# Designing an antibody Fv against the pilus retraction motor protein PilT

Target, PilT from Pseudomonadota: MRILLDSHLLVWISEESPRLPKIVERLLEDGEHRFFFSAASLWELAIKSALGKSDYHVDVMQLYSELLDNEYEELPLSSRHAFALAGLPPIHKDPFDRMLIAQSISEGMLLLTSDETIARYNGTIKLAR

Starting Fv, each chain numbered sequentially: VH: QVQLLESGAVLARPGTSVKISCKASGFTLTDFAIHWVKQRPGQGLEWIGGNYFLSGTVMYDPKFQGRVTITADTSTSTVFMELSSLRSEDTAVYYCARDDGNGFAYWGQGTLVTVSS VL: DIQMTQSPSSLSASVGDRVTITCKASQDVLGFLSWYQQKPEKAPKSLIYYADDLWDGVPSRFSGSGSGTDYTLTISSLQPEDFATYYCLQDLIILVTFGGGTKVEIK

Backbone model:
Amino acid sequence: MRILLDSHLLVWISEESPRLPKIVERLLEDGEHRFFFSAASLWELAIKSALGKSDYHVDVMQLYSELLDNEYEELPLSSRHAFALAGLPPIHKDPFDRMLIAQSISEGMLLLTSDETIARYNGTIKLAR
Amino acid sequence: QVQLLESGAVLARPGTSVKISCKASGFTLTDFAIHWVKQRPGQGLEWIGGNYFLSGTVMYDPKFQGRVTITADTSTSTVFMELSSLRSEDTAVYYCARDDGNGFAYWGQGTLVTVSS
Amino acid sequence: DIQMTQSPSSLSASVGDRVTITCKASQDVLGFLSWYQQKPEKAPKSLIYYADDLWDGVPSRFSGSGSGTDYTLTISSLQPEDFATYYCLQDLIILVTFGGGTKVEIK
């Protein structure tokens, strides 16, 4: 299974946070799935870190390195993802979340998210809380 | 309090169509997906399809594709399921259910559809 | 399609018994498995989500376990109100599928 993780899940994985949902922990321990992180998530975290307004400090370069070292795969942004983004209903305002939704639909990936609003977009986006 | 109230029992003839309603109260309909589930007398539960309002996507089990149409009227907070070309095996109770992202937490009371010649 | 096979299809038990119901998926469902209780002529009621998490208000005698393709619902001490039919559900893949059900009857 190809699984795209949202930005909060990535941070919680890297911090070994107790906020990481049990269902995600089990999936990570299984070892039979391919986990992806979006370049859009790294971009979001870099912006929030540079502005100093995040509830958590993230060293984005360190996060990127750790994710690759643990066999997470990067999902780059493409023009196809941008085209799919334009087709999304304008209900959710966060551009980074909208990009994750567009990428998951375009690539046929399972998007795991802690955000209930994102999970309500369609049945290929799964809430993990 | 969250409620899903379905329309009343229907007696129909083979080859006709039926349209069942599911009225939502206690929540904003467009914040959730609404699914339809069939149960024949003495049988198990069978998923028919679901409406994901935020994306405008409707998904159907292939067994029902082409005979079922799921629609909604957001102004009345009501979801509809229309089943066409009715057959005797369509005699069943039809439930609507709200998908909370981690399961079907709230269910309608069920609508009995009886198809007899 | 993911096929869900429940066993047993029915069982007889007494109040106070430990009851175990199994659900087997034709492929890995990643823990996206839920359990429902249904009494005659009533809508199903949610018991468990994510394989082992109880919905609010569900008695602690109900528990779930399992991973991959194999999942279990356990009632540690059967009560009179627990005589019902139980269904598993997978919702990992777009085509949501129920198990065939397990009827728990009074002995």

All structures and binding effects here come from computation rather than measurement.

## Round 1: light-chain D52W

The predicted change in binding for light-chain D52W is an increase. In CDR-L2, the aspartate forms salt bridges with K22 and R26 on a target helix; the tryptophan instead packs against R26, while light-chain D53 switches its salt bridge from K22 to R26. The arginine probably benefits from having both a broad aromatic surface and a counter-charge. This variant becomes the template, the best design so far.

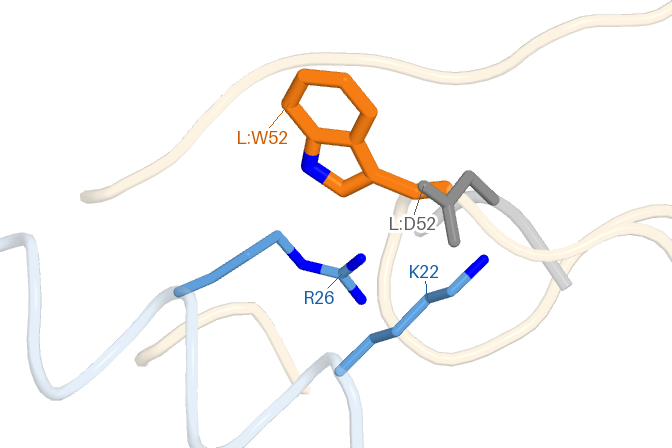
Light-chain D52W beside target K22 and R26, with the old side chain gray, the new one orange and target residues blue. Throughout, dashed lines are the polar contacts of just the one model drawn; the description keeps to bonds found in a majority of the models.

## Round 2: heavy-chain N102E + light-chain G31L

Should the binder carry heavy-chain N102E + light-chain G31L, its affinity is predicted to rise. In CDR-H3, a hydrogen bond to the target's terminal R129 gives way to a salt bridge and packing. In CDR-L1, glycine only grazes target I23, whereas leucine lies against I23, R26 and L27. Light-chain I94 also picks up target T124, and light-chain Y50 loses a hydrogen bond to R26. Either substitution could be responsible, and both join the template.

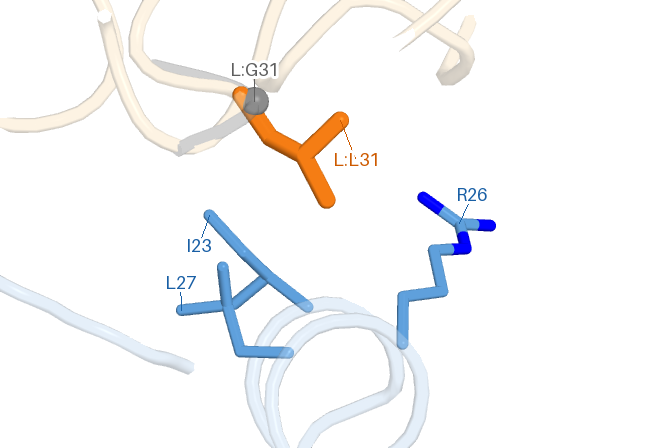
Light-chain G31L with target I23, R26 and L27.

## Round 3: heavy-chain D100N + light-chain D91W

Following heavy-chain D100N + light-chain D91W, the complex shows impaired predicted binding. Position 100 in CDR-H3 loses its backbone hydrogen bond to target R129, while position 91 in CDR-L3 keeps its own to target K126. Several heavy-chain contacts along target R120 to G123 disappear, despite a new salt bridge from heavy-chain D31 to R120. Removing two acids near basic target residues may be the cost. The template stays.

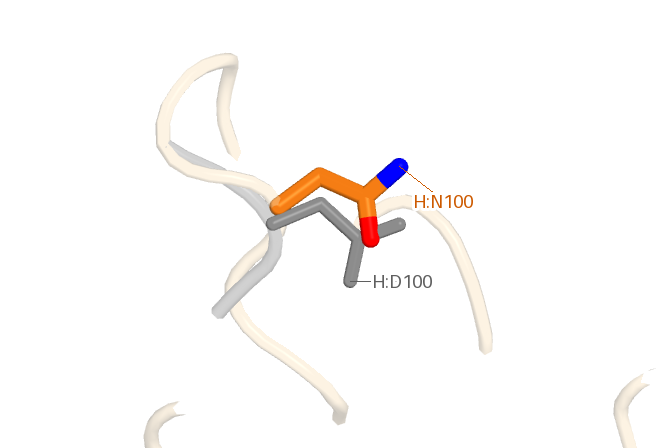
Heavy-chain D100N, with no target residue near enough to be drawn.

## Round 4: heavy-chain F32Y

Carrying heavy-chain F32Y, the modelled complex appears about as stable as the template. This CDR-H1 phenylalanine packs on target R120, and tyrosine makes only glancing contact there. That packing apparently matters little, and the substitution is not kept.

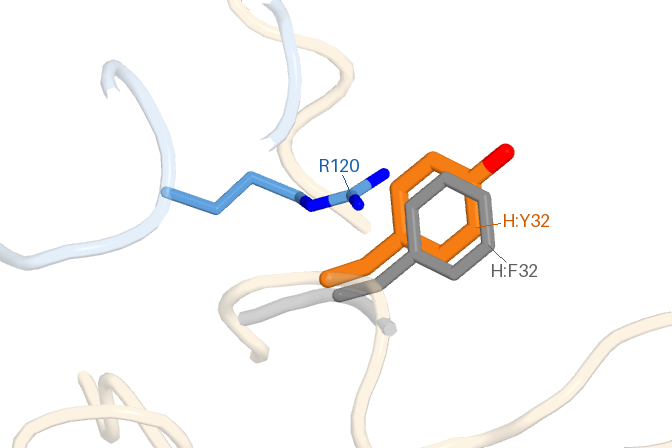
Heavy-chain F32Y beside target R120.

## Round 5: heavy-chain Y52T + light-chain I94L

For heavy-chain Y52T + light-chain I94L, the computed effect on binding is a large decrease. The CDR-H2 tyrosine covers target N122 and G123, but threonine reaches only N122. In CDR-L3, leucine gives up the isoleucine's packing on target T124 and just brushes N122. Heavy-chain S55 and F32 also let go of target Y121 and R120, respectively. The pair seems to loosen the hold on this target loop from both sides, and is dropped.

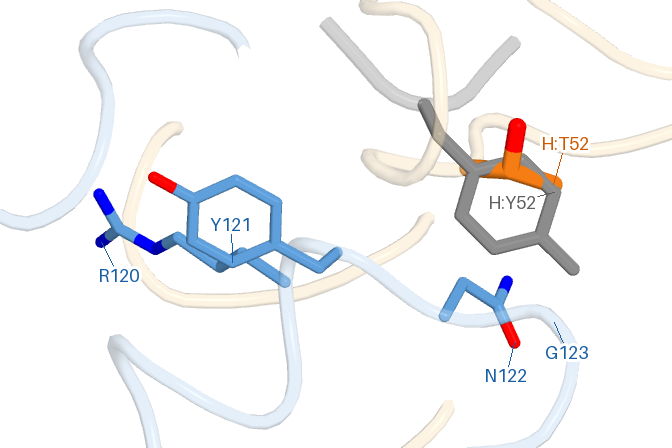
Heavy-chain Y52T with target R120, Y121, N122 and G123.

## Round 6: heavy-chain G101R + light-chain D53Y

If the binder takes on heavy-chain G101R + light-chain D53Y, its affinity is expected to fall sharply. In the template, the CDR-H3 glycine sits lightly against target L127, and light-chain D53 pairs with target R26. The variant cannot be placed with confidence, so its contacts are unknown. Arginine may be too bulky here, and tyrosine cannot supply the lost charge. Neither is kept.

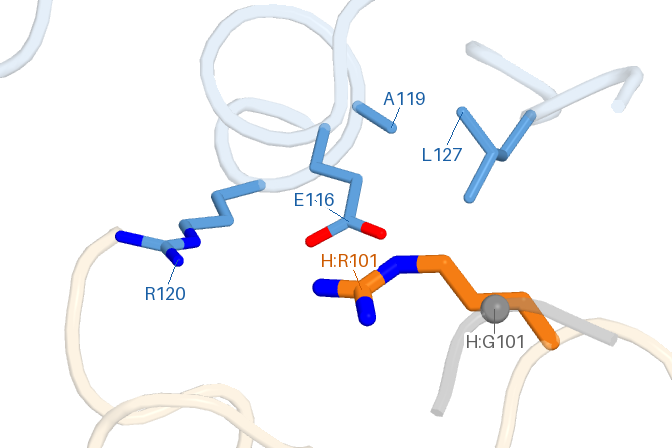
Heavy-chain G101R with target E116, A119, R120 and L127.

## Round 7: light-chain Y50W + D53Y

After light-chain Y50W + D53Y, predicted binding is severely impaired, again with no reliable binding geometry. The template's Y50, in CDR-L2, packs on target I23 and hydrogen-bonds to the backbone of target L127; tryptophan is larger and lacks the hydroxyl. D53Y is common to this round and the previous one, which casts suspicion on losing the R26 salt bridge, though it is never tested alone. The template stands.

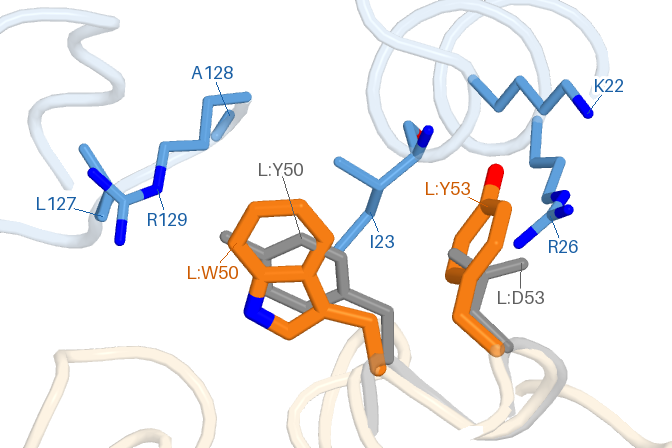
Light-chain Y50W + D53Y laid onto the template's pose, with target K22, I23, R26, L127, A128 and R129.

## Round 8: light-chain I94D

With light-chain I94D, the modelled complex appears more stable than the template. The isoleucine packs on target T124, whereas aspartate scarcely reaches G123. Heavy-chain D31 gains a salt bridge to target R120, while heavy-chain F32, Y52 and S55 each lose a contact. Much the same shift accompanies the decline in round 3, so the contacts do not explain this gain. The substitution is carried forward.

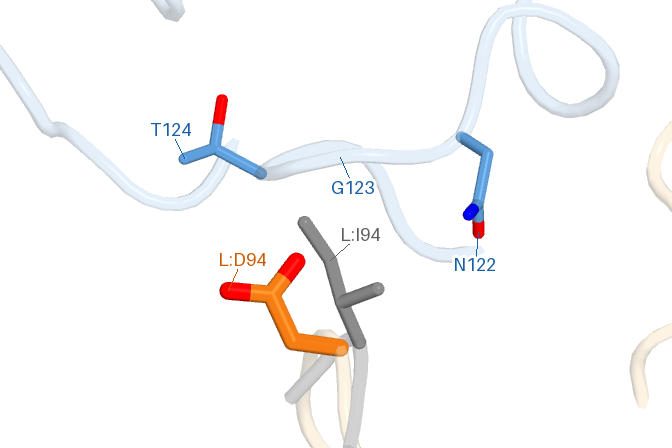
Light-chain I94D beside target N122, G123 and T124.

## Round 9: heavy-chain S55Q

The predicted result of heavy-chain S55Q is a decrease in binding. Serine in CDR-H2 simply packs on target Y121, while glutamine packs on Y121 and N122 and hydrogen-bonds to both backbones. The richer contacts do not account for the outcome, although immobilizing and desolvating a long polar side chain can cost more than it returns. Serine stays.

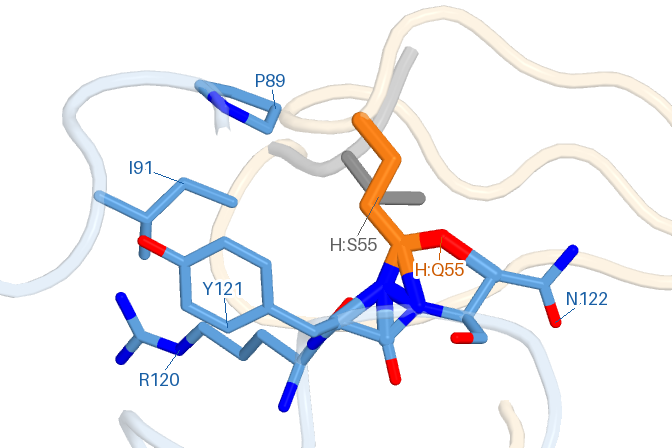
Heavy-chain S55Q with target P89, I91, R120, Y121 and N122.

## Round 10: light-chain F32G + L92N

Should the binder carry light-chain F32G + L92N, its predicted affinity falls steeply, and no dependable pose emerges. In the template, F32 of CDR-L1 rests on target I23, L112 and K126, and L92 of CDR-L3 on target L110. Deleting the ring and making the leucine polar probably strips the cover from a hydrophobic patch, though their shares cannot be separated. Both original residues remain.

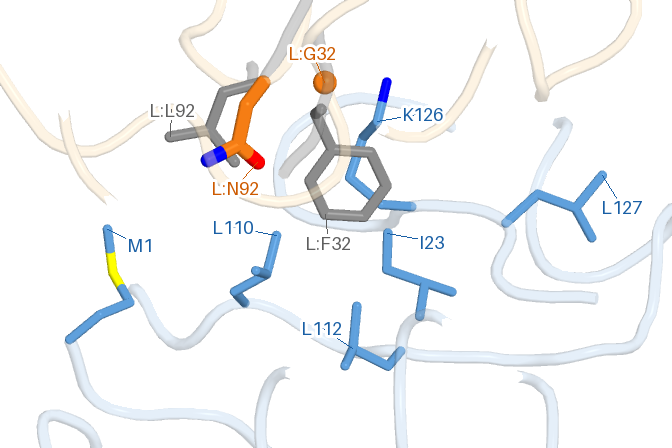
Light-chain F32G + L92N laid onto the template's pose, with target M1, I23, L110, L112, K126 and L127.

## Round 11: heavy-chain L54F + light-chain L30I

Following heavy-chain L54F + light-chain L30I, the complex shows weaker computed binding. The CDR-H2 phenylalanine meets the same target residues as the leucine, I91 and R120. In CDR-L1, isoleucine keeps target M1 and H33 but exchanges I3 and L27 for L110. Heavy-chain S55 leaves target Y121, and light-chain D28 moves away from the like-charged target D30. Poorer hydrophobic fit at either site is plausible, and the pair is set aside.

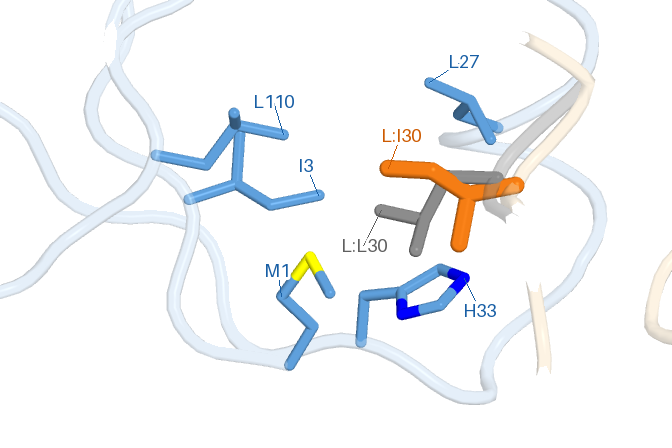
Light-chain L30I with target M1, I3, L27, H33 and L110.

## Round 12: heavy-chain Y52R + light-chain L30V

Carrying heavy-chain Y52R + light-chain L30V, the complex is predicted to be more stable than the template. Where tyrosine packs on target N122, arginine hydrogen-bonds to the backbone of G123 and I125, despite the nearby positive charge of target K126. Light-chain D94 now packs on N122 and bonds to the G123 backbone.

Valine trades target I3 for L110, as isoleucine does, but retains L27. The S55 contact and the D28 repulsion vanish as in round 11, so they do not distinguish the outcomes. The new hydrogen bonds are an attractive explanation, but neither substitution is isolated. Both enter the template.

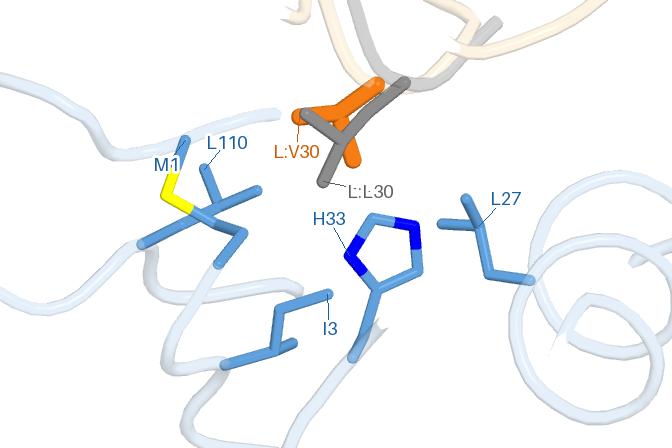
Light-chain L30V with target M1, I3, L27, H33 and L110.

## Round 13: light-chain W52D + D94P

For light-chain W52D + D94P, the computed change in binding is a decrease. Restoring aspartate at 52 recovers the salt bridges to target K22 and R26, and sends light-chain D53 back from R26 to K22. Proline loses the packing on target N122 and the hydrogen bond to G123. Round 1 suggests that the reversal costs something, and proline may add to it. The template is unchanged.

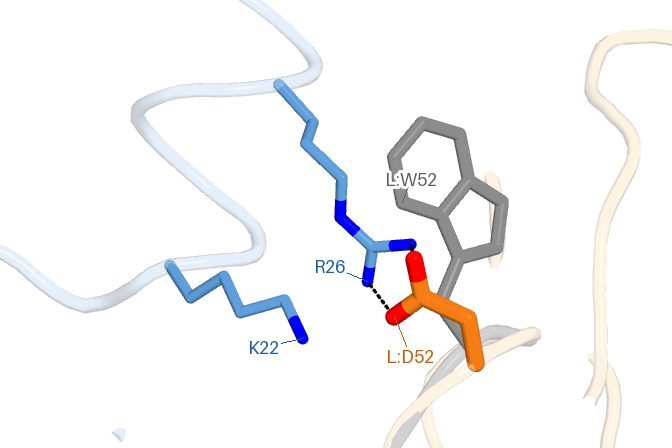
Light-chain W52D beside target K22 and R26.

## Round 14: heavy-chain E102L + light-chain D94K

Given heavy-chain E102L + light-chain D94K, the binder is expected to lose affinity. Leucine forfeits the salt bridge and most of the contact with target R129, and lysine gives up the hold on target N122 and G123. Light-chain Y50 gains a hydrogen bond to the R129 backbone, apparently too little compensation. Removing two acids and adding a base probably suits this basic surface poorly, and both acids stay.

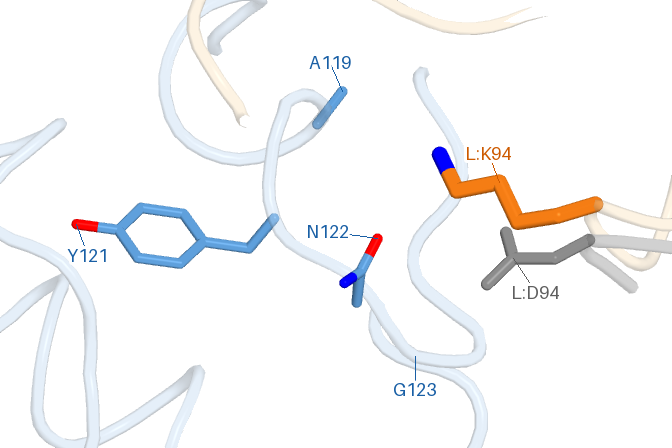
Light-chain D94K with target A119, Y121, N122 and G123.

## Round 15: light-chain L31V

After light-chain L31V, modelled binding is impaired. Valine still packs on target I23 and L27 but no longer reaches R26, and a new contact between light-chain L92 and target T124 does not make up the difference. Leucine's extra length seems useful against this helix, and it is retained.

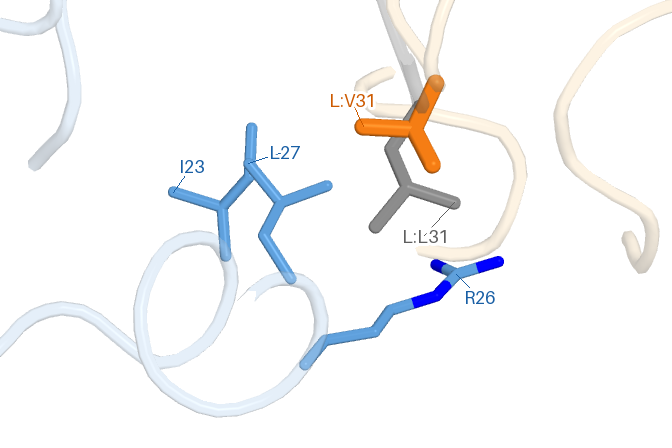
Light-chain L31V with target I23, R26 and L27.

## Round 16: heavy-chain F53H

With heavy-chain F53H, the modelled complex looks about as stable as the template. Both CDR-H2 rings pack on target R120, and histidine also touches target I91 without evident benefit. Either ring seems to serve, and phenylalanine stays.

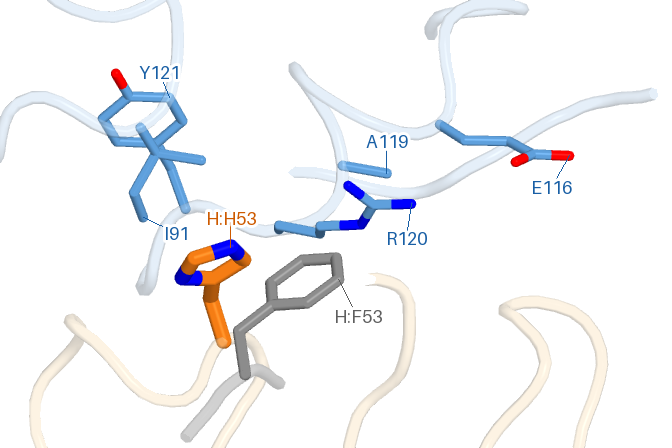
Heavy-chain F53H with target I91, E116, A119, R120 and Y121.

## The resulting design

The best design is the round 12 template, carrying heavy-chain Y52R + N102E and light-chain L30V + G31L + D52W + I94D. It has a confidently modelled interface and is predicted to bind far better than the starting Fv.

Its sequence is: VH: QVQLLESGAVLARPGTSVKISCKASGFTLTDFAIHWVKQRPGQGLEWIGGNRFLSGTVMYDPKFQGRVTITADTSTSTVFMELSSLRSEDTAVYYCARDDGEGFAYWGQGTLVTVSS VL: DIQMTQSPSSLSASVGDRVTITCKASQDVVLFLSWYQQKPEKAPKSLIYYAWDLWDGVPSRFSGSGSGTDYTLTISSLQPEDFATYYCLQDLIDLVTFGGGTKVEIK

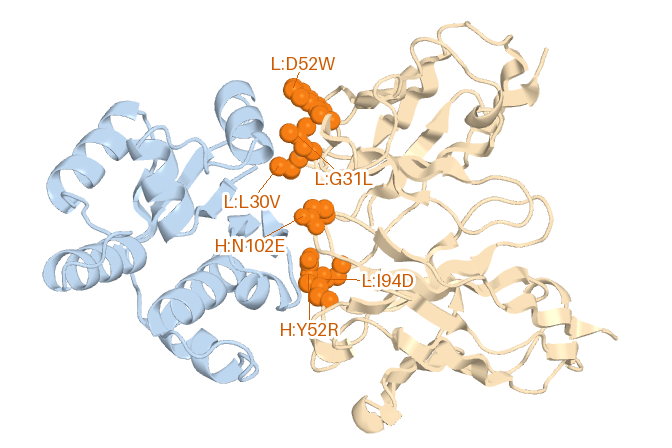
The whole final complex, with the target pale blue, the binder pale orange and side chains that differ from the start as orange spheres.

## What PilT wants from a binder

The predictions favor nonpolar cover over target M1, I23, L27, L110 and L112. The light chain supplies it through V30, a leucine rather than valine at 31, aromatic F32 and Y50, and L92. Target R26 appears best served by light-chain W52 for packing, with an acid beside it at 53.

Toward the target's C-terminus, the models favor acids facing basic residues: heavy-chain D31 at R120, light-chain D91 at K126, and heavy-chain E102 at R129, whose hold is reinforced by a backbone hydrogen bond from heavy-chain D100. The exposed backbone around target G123 and I125 takes hydrogen bonds from light-chain D94 and heavy-chain R52. Much of this evidence comes from paired substitutions, so individual assignments remain tentative.

The predictions argue against removing the CDR-H3 acids or those at light-chain 53, 91 and 94, stripping the hydrophobic cover, or lengthening heavy-chain S55 to glutamine. Added bulk at heavy-chain 101 and light-chain 50 is also suspect, though only tried alongside light-chain D53Y. The ring swaps tried at heavy-chain 32 and 53 make little difference, and extra contacts alone do not ensure better predicted binding.